User: The target is a putative pre-16S rRNA nuclease from Bacillota.

Target sequence: MVLLAVDYGDARTGLALCDKGEMLARPAGVIHQLGMDKTVKQVVEFALQNGVEGIVVGLPKNMDGSLGERAEKCQKVARKIAGRLNATSIKVEMFDERSTTISAIQILNEADVRGKKRKDTVDAVAATIILEAYMAWRKRQQPEGEDR

Starting minibinder: QNLLEEYKEAMNDYKELIDDLKEFIKDLEKDKDGDKKEIKALKKMLKALIKLLKKAERKYKEIKKEQQ

A model of the two together, with the target as the first chain:
């Protein structure tokens, strides 16, 4: 499937896109919007324009597994995306992988990273890593014979 | 159809991001106010992205060999 990963943030949202074969995760841009509804609109427009078949929204749980304010915002974003796409076949899921790499992304998302280029780089890499982790998780769930 | 070109483009994206992360880490390591947690997190992201580049390079070589 062509998959889109969304790493939602209040000021910036990172995007990553994969090929139909789910072989490669690539950075797909950074949305610079204040406001959840504007961000959701741009994510939906991007998904429709790029033939996206599934969307994964990162679920940034706290280290103890609890949901914080950022996680609740991401849940709300996922519901709003799904609502706007409910007339389509596009699947919207949330993804929570507890790994040291995902924890590193959360640290950087909370940090005061200075400079537009640095912020964009961190967001692009983060979205790409989230998508790669989701693609790997999907392969572990799939029956035999699909990746020959 | 242009699978080799897709892999080349992905590898170029990864290389550019890797270079940007390396520069960012270098600047933070020279900054007296650099946060050790941020540096460690950036190094973790860099390692993950290098793994993605190596995976893409291996797959590129396999596809190229099969098309010969």

All structures and binding effects here are computed rather than measured, and may be mistaken.

What happens with M to F at position 45 and L to W at position 49?

Advisor: This mutant is a much poorer predicted binder. In the binder's second helix, M45 nestles among the target's L108, V122, V125, A126 and I129, while L49 meets V125. The mutant has no reliable placement, perhaps because the rings crowd this hydrophobic patch.

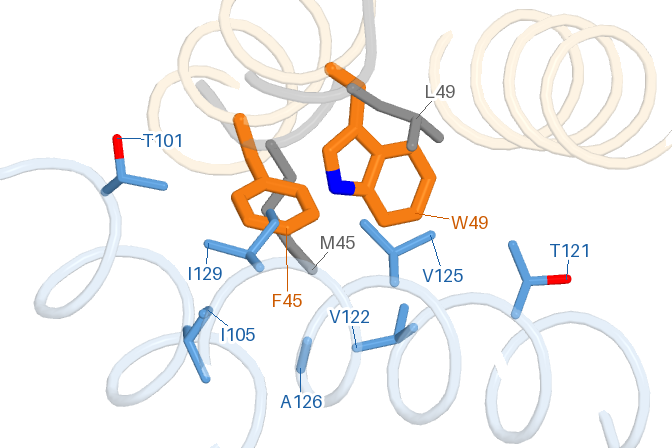
M to F at position 45 and L to W at position 49, overlaid on the earlier pose near target V125 and I129, with old side chains gray, new ones orange and target residues blue. Throughout, dashed lines are the polar contacts of just the one model drawn; a bond that most other predictions lack is treated as absent in the text.

User: And E to D at position 6, with M to F at position 45?

Advisor: Predicted affinity decreases sharply. In the first helix, D6 trades a repulsion from target D19 for a salt bridge with R26. F45 moves toward target T101, A104 and I105, the pose shifts, and binder E9 and D13 lose their bridges to R26. The ring is a plausible culprit, though neither edit is isolated.

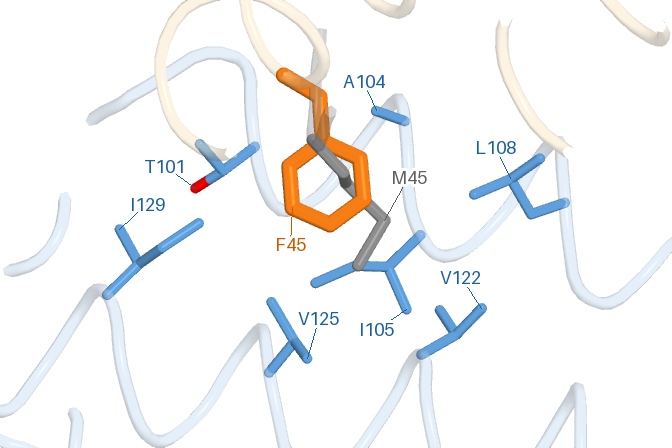
M to F at position 45, near target A104, I105 and L108.

User: What about E to Y at position 6?

Advisor: Predicted affinity is essentially unchanged. Tyrosine removes the like charge near target D19 and hydrogen-bonds to the target backbone at L17, D19 and L24. Binder A48 loses target I129, however, and the new contacts bring no net gain.

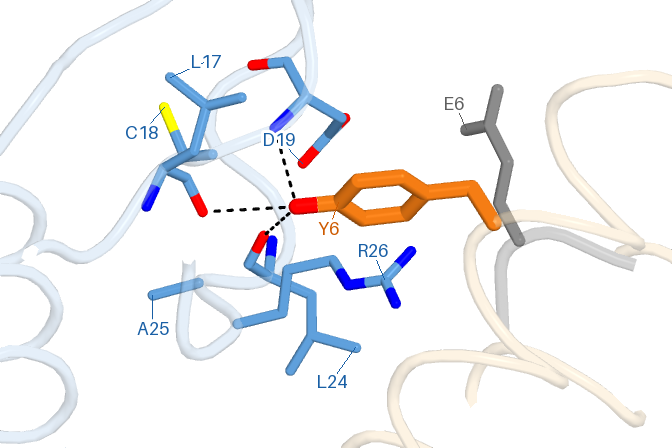
E to Y at position 6, near target D19, L24 and R26.

User: F to E at position 24?

Advisor: The modelled interaction gets weaker. F24, in the first helix, lies against target V113, R118 and V122, whereas glutamate reaches only K117. Binder D20 and D27 also lose their salt bridges, suggesting that the ring steadies this region.

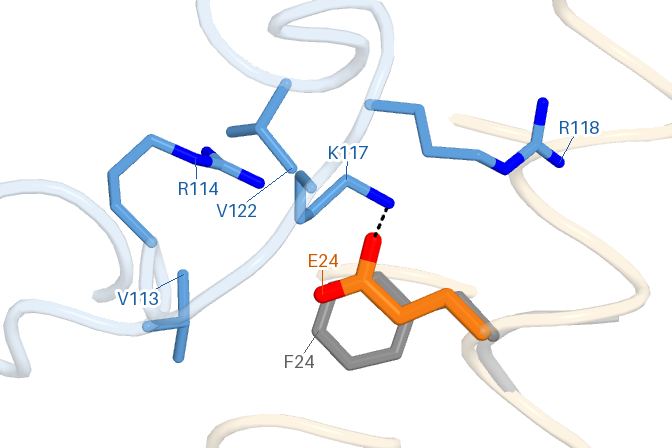
F to E at position 24, near target V113, K117 and R118.

User: How does K to F at position 59 fare?

Advisor: It is a comparable predicted binder. Late in the second helix, K59 only grazes target M23. Phenylalanine covers M23 and L24 in that loop, but the added hydrophobic contact does not displace the incumbent.

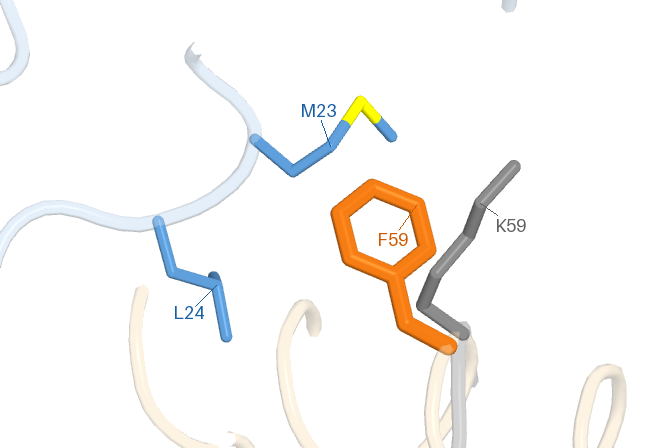
K to F at position 59, near target M23 and L24.

User: Y to L at position 14?

Advisor: This is expected to be a weaker binder. Y14, in the first helix, rests on target A25 and hydrogen-bonds to its backbone. Leucine is shorter, lacks the hydroxyl and only brushes the surface, which probably explains the loss.

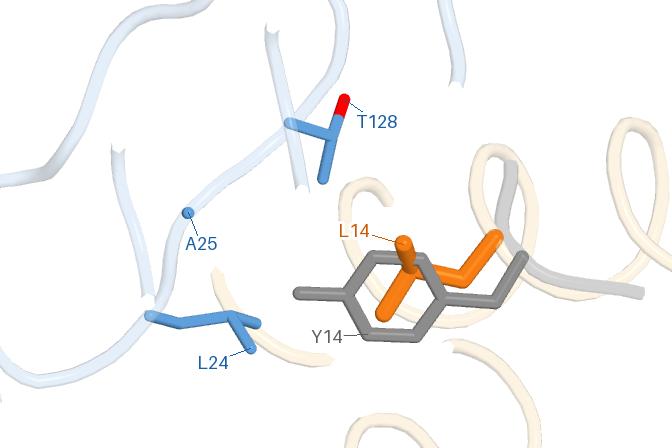
Y to L at position 14, near target L24, A25 and T128.

User: E to V at position 38?

Advisor: The modelled interaction stays about as strong. This second-helix position swaps contact with target A111 for L108, so the charge appears dispensable.

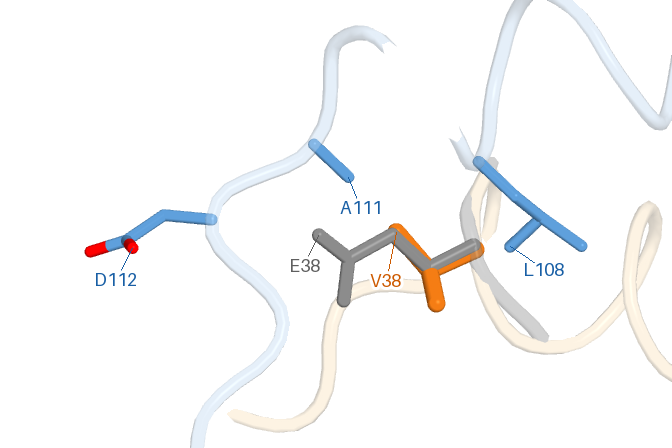
E to V at position 38, near target L108 and A111.

User: What does L to H at position 42 do?

Advisor: Predicted affinity decreases greatly. L42, in the second helix, sits against target L108, while histidine merely skims V122. Binder L21, F24 and E38 lose contacts too, so a polar ring seems to unsettle the hydrophobic cluster.

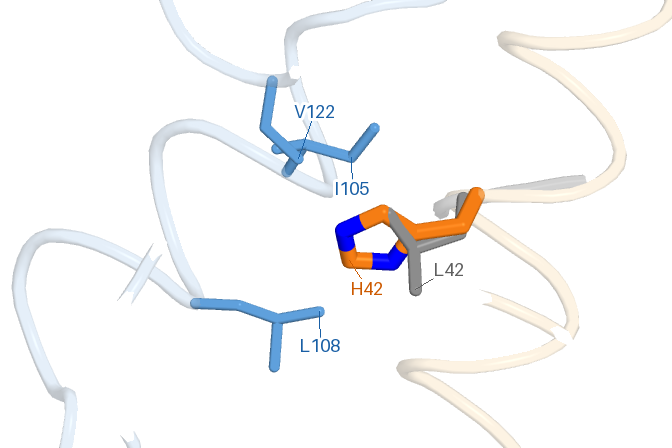
L to H at position 42, near target L108 and V122.

User: L to Q at position 21, with M to D at position 45?

Advisor: The mutant is a far poorer predicted binder. L21, in the first helix, touches target T121 and V125, the latter shared with binder M45. No dependable pose emerges, plausibly because burying an amide and a charge there is costly.

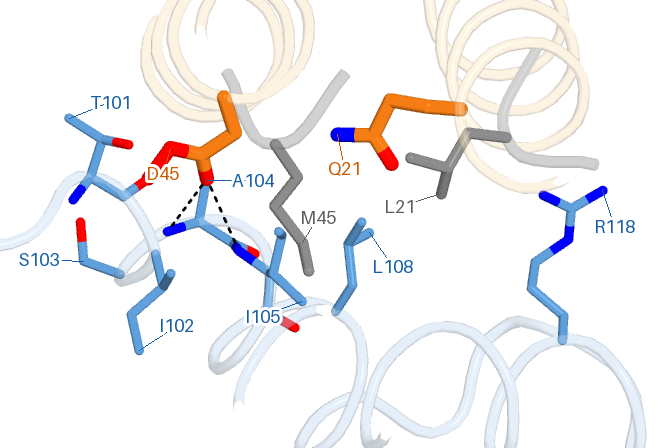
M to D at position 45 and L to Q at position 21, with target I105, L108 and R118.

User: L to K at position 21, with E to D at position 38?

Advisor: The modelled interaction gets much weaker, and the binder's placement is uncertain. Position 38, beside target A111, tolerates valine, so I suspect the charge facing hydrophobic V125, though either edit could contribute.

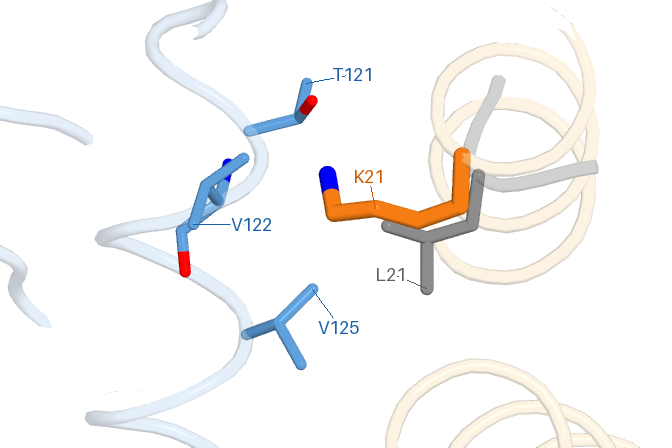
L to K at position 21, near target T121, V122 and V125.

User: A to Q at position 41?

Advisor: This is expected to be a much weaker binder. A41, in the second helix, fits against target A104, I107 and L108. Glutamine keeps only A104, and binder K44 loses its hydrogen bond to target T100. The space probably suits only a small side chain.

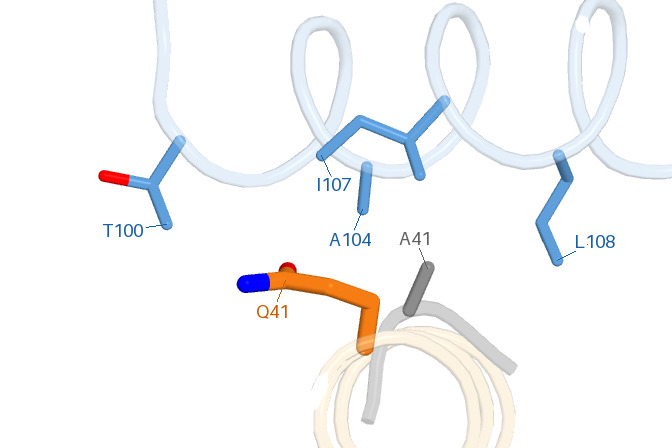
A to Q at position 41, near target A104, I107 and L108.

User: D to Y at position 20, with K to F at position 44?

Advisor: Predicted affinity decreases. Both rings stay against the target, but the first helix loses D20's salt bridge to target K117, and the second loses K44's hydrogen bond to T100. Either loss could matter.

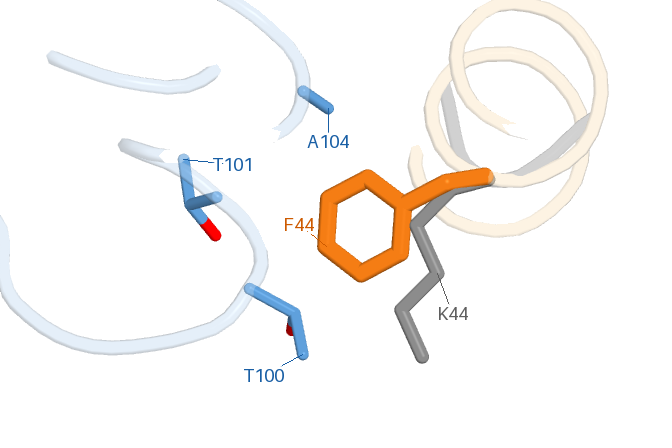
K to F at position 44, near target T100, T101 and A104.

User: Y to I at position 7?

Advisor: This is a better predicted binder and becomes the incumbent. Early in the first helix, isoleucine keeps tyrosine's contacts with target M23 and L24. Binder K55 gains a hydrogen bond to M23's backbone and, with A56, reaches L24. The smaller residue may let the loop settle closer, but those gains also accompany F59 without benefit, so they are an incomplete explanation.

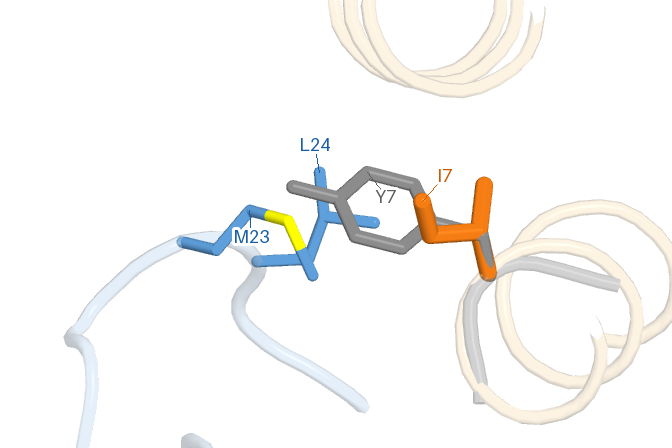
Y to I at position 7, near target M23 and L24.

User: F to Q at position 24, with L to A at position 52?

Advisor: Against the new incumbent, predicted affinity decreases steeply. Q24 leaves target V113 and R118 for K119, and the salt bridges from binder D20 and D27 vanish again. In the second helix, alanine keeps little of L52's contact with target E132. Both edits may share the blame.

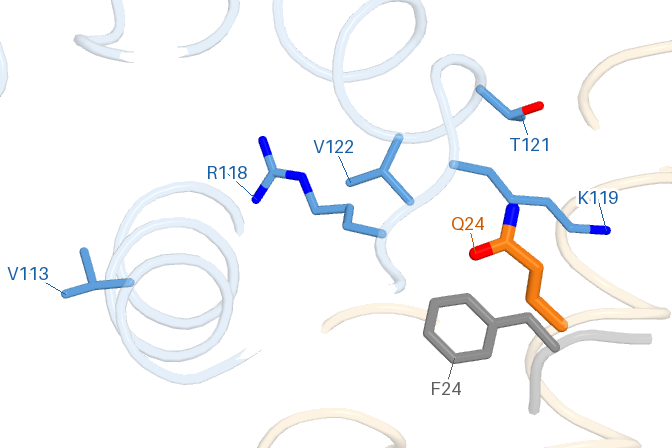
F to Q at position 24, near target V113, R118 and K119.

User: K to Y at position 37?

Advisor: Predicted affinity holds level. Either side chain makes only glancing contact with target I107, so this second-helix position looks peripheral.

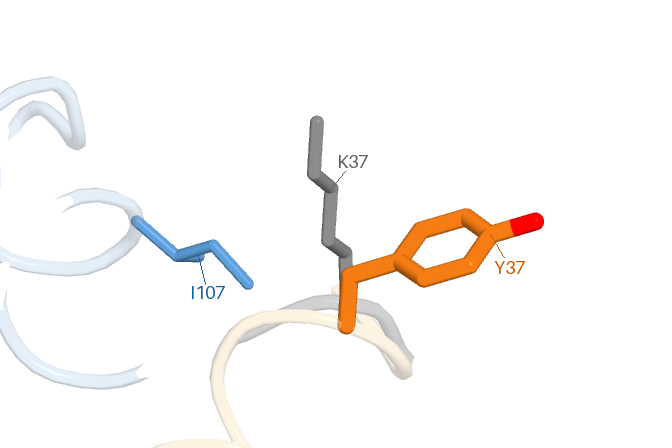
K to Y at position 37, near target I107.

User: F to I at position 24, with E to W at position 38?

Advisor: The result is a poorer predicted binder. W38 spreads across target L108, A111, D112 and V113, but I24 gives up V113 for T121, and binder A41 loses target I107. Losing phenylalanine may outweigh the wider contact, or tryptophan itself may intrude.

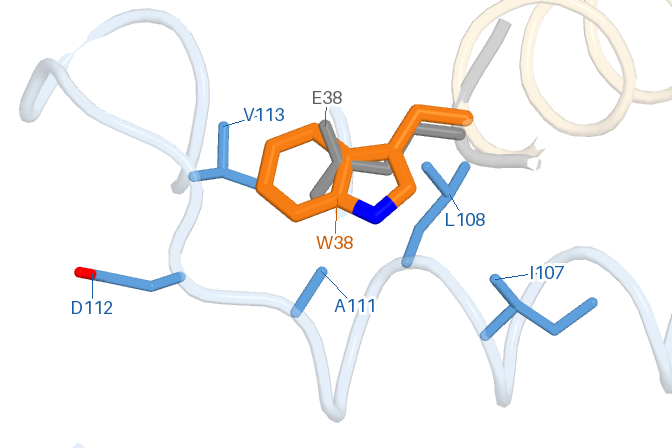
E to W at position 38, near target L108, A111, D112 and V113.

User: E to D at position 9, with A to I at position 10?

Advisor: The modelled interaction gets stronger, and both first-helix edits join the incumbent. The shorter D9 loses the salt bridge to target R26, while I10 keeps R26 and adds L24. Binder I63 also reaches target M23. Fuller hydrophobic coverage of this loop is a likely reason, but neither edit is tested alone.

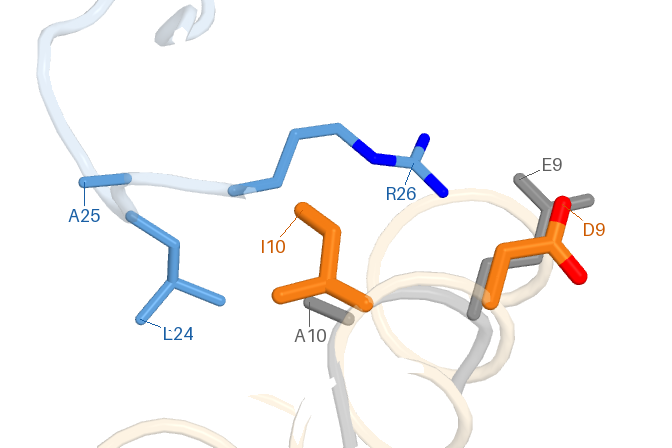
A to I at position 10 and E to D at position 9, near target L24, A25 and R26.

User: Which design comes out best, and what does this target want?

Advisor: The best predicted binder carries I7, D9 and I10: QNLLEEIKDIMNDYKELIDDLKEFIKDLEKDKDGDKKEIKALKKMLKALIKLLKKAERKYKEIKKEQQ

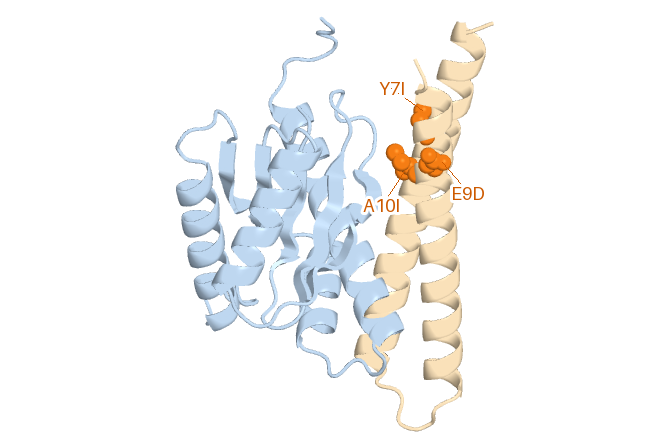
The final complex, with the target pale blue, the binder pale orange and side chains that differ from the start as orange spheres.

The predictions favor a closely fitted hydrophobic core, with binder L17, L21, L42, M45 and L49 against the target helices bearing L108, V125 and I129. They favor small A41, aromatic F24 beside target V113 and R118, and Y14 hydrogen-bonded to target A25's backbone. The gains come with isoleucines at binder positions 7 and 10, by the target's M23 and L24 loop.

Around the core, the best design keeps binder D13, D20, D27 and K55 paired with target R26, K117, R118 and E132, respectively. Positions 6, 37, 38 and 59 each tolerate a substitution without gaining from it. The predictions argue against polar or charged residues in the core, enlarging position 41 and replacing F24. Bulky rings at 45 and 49 also look risky, though that evidence comes only from paired edits.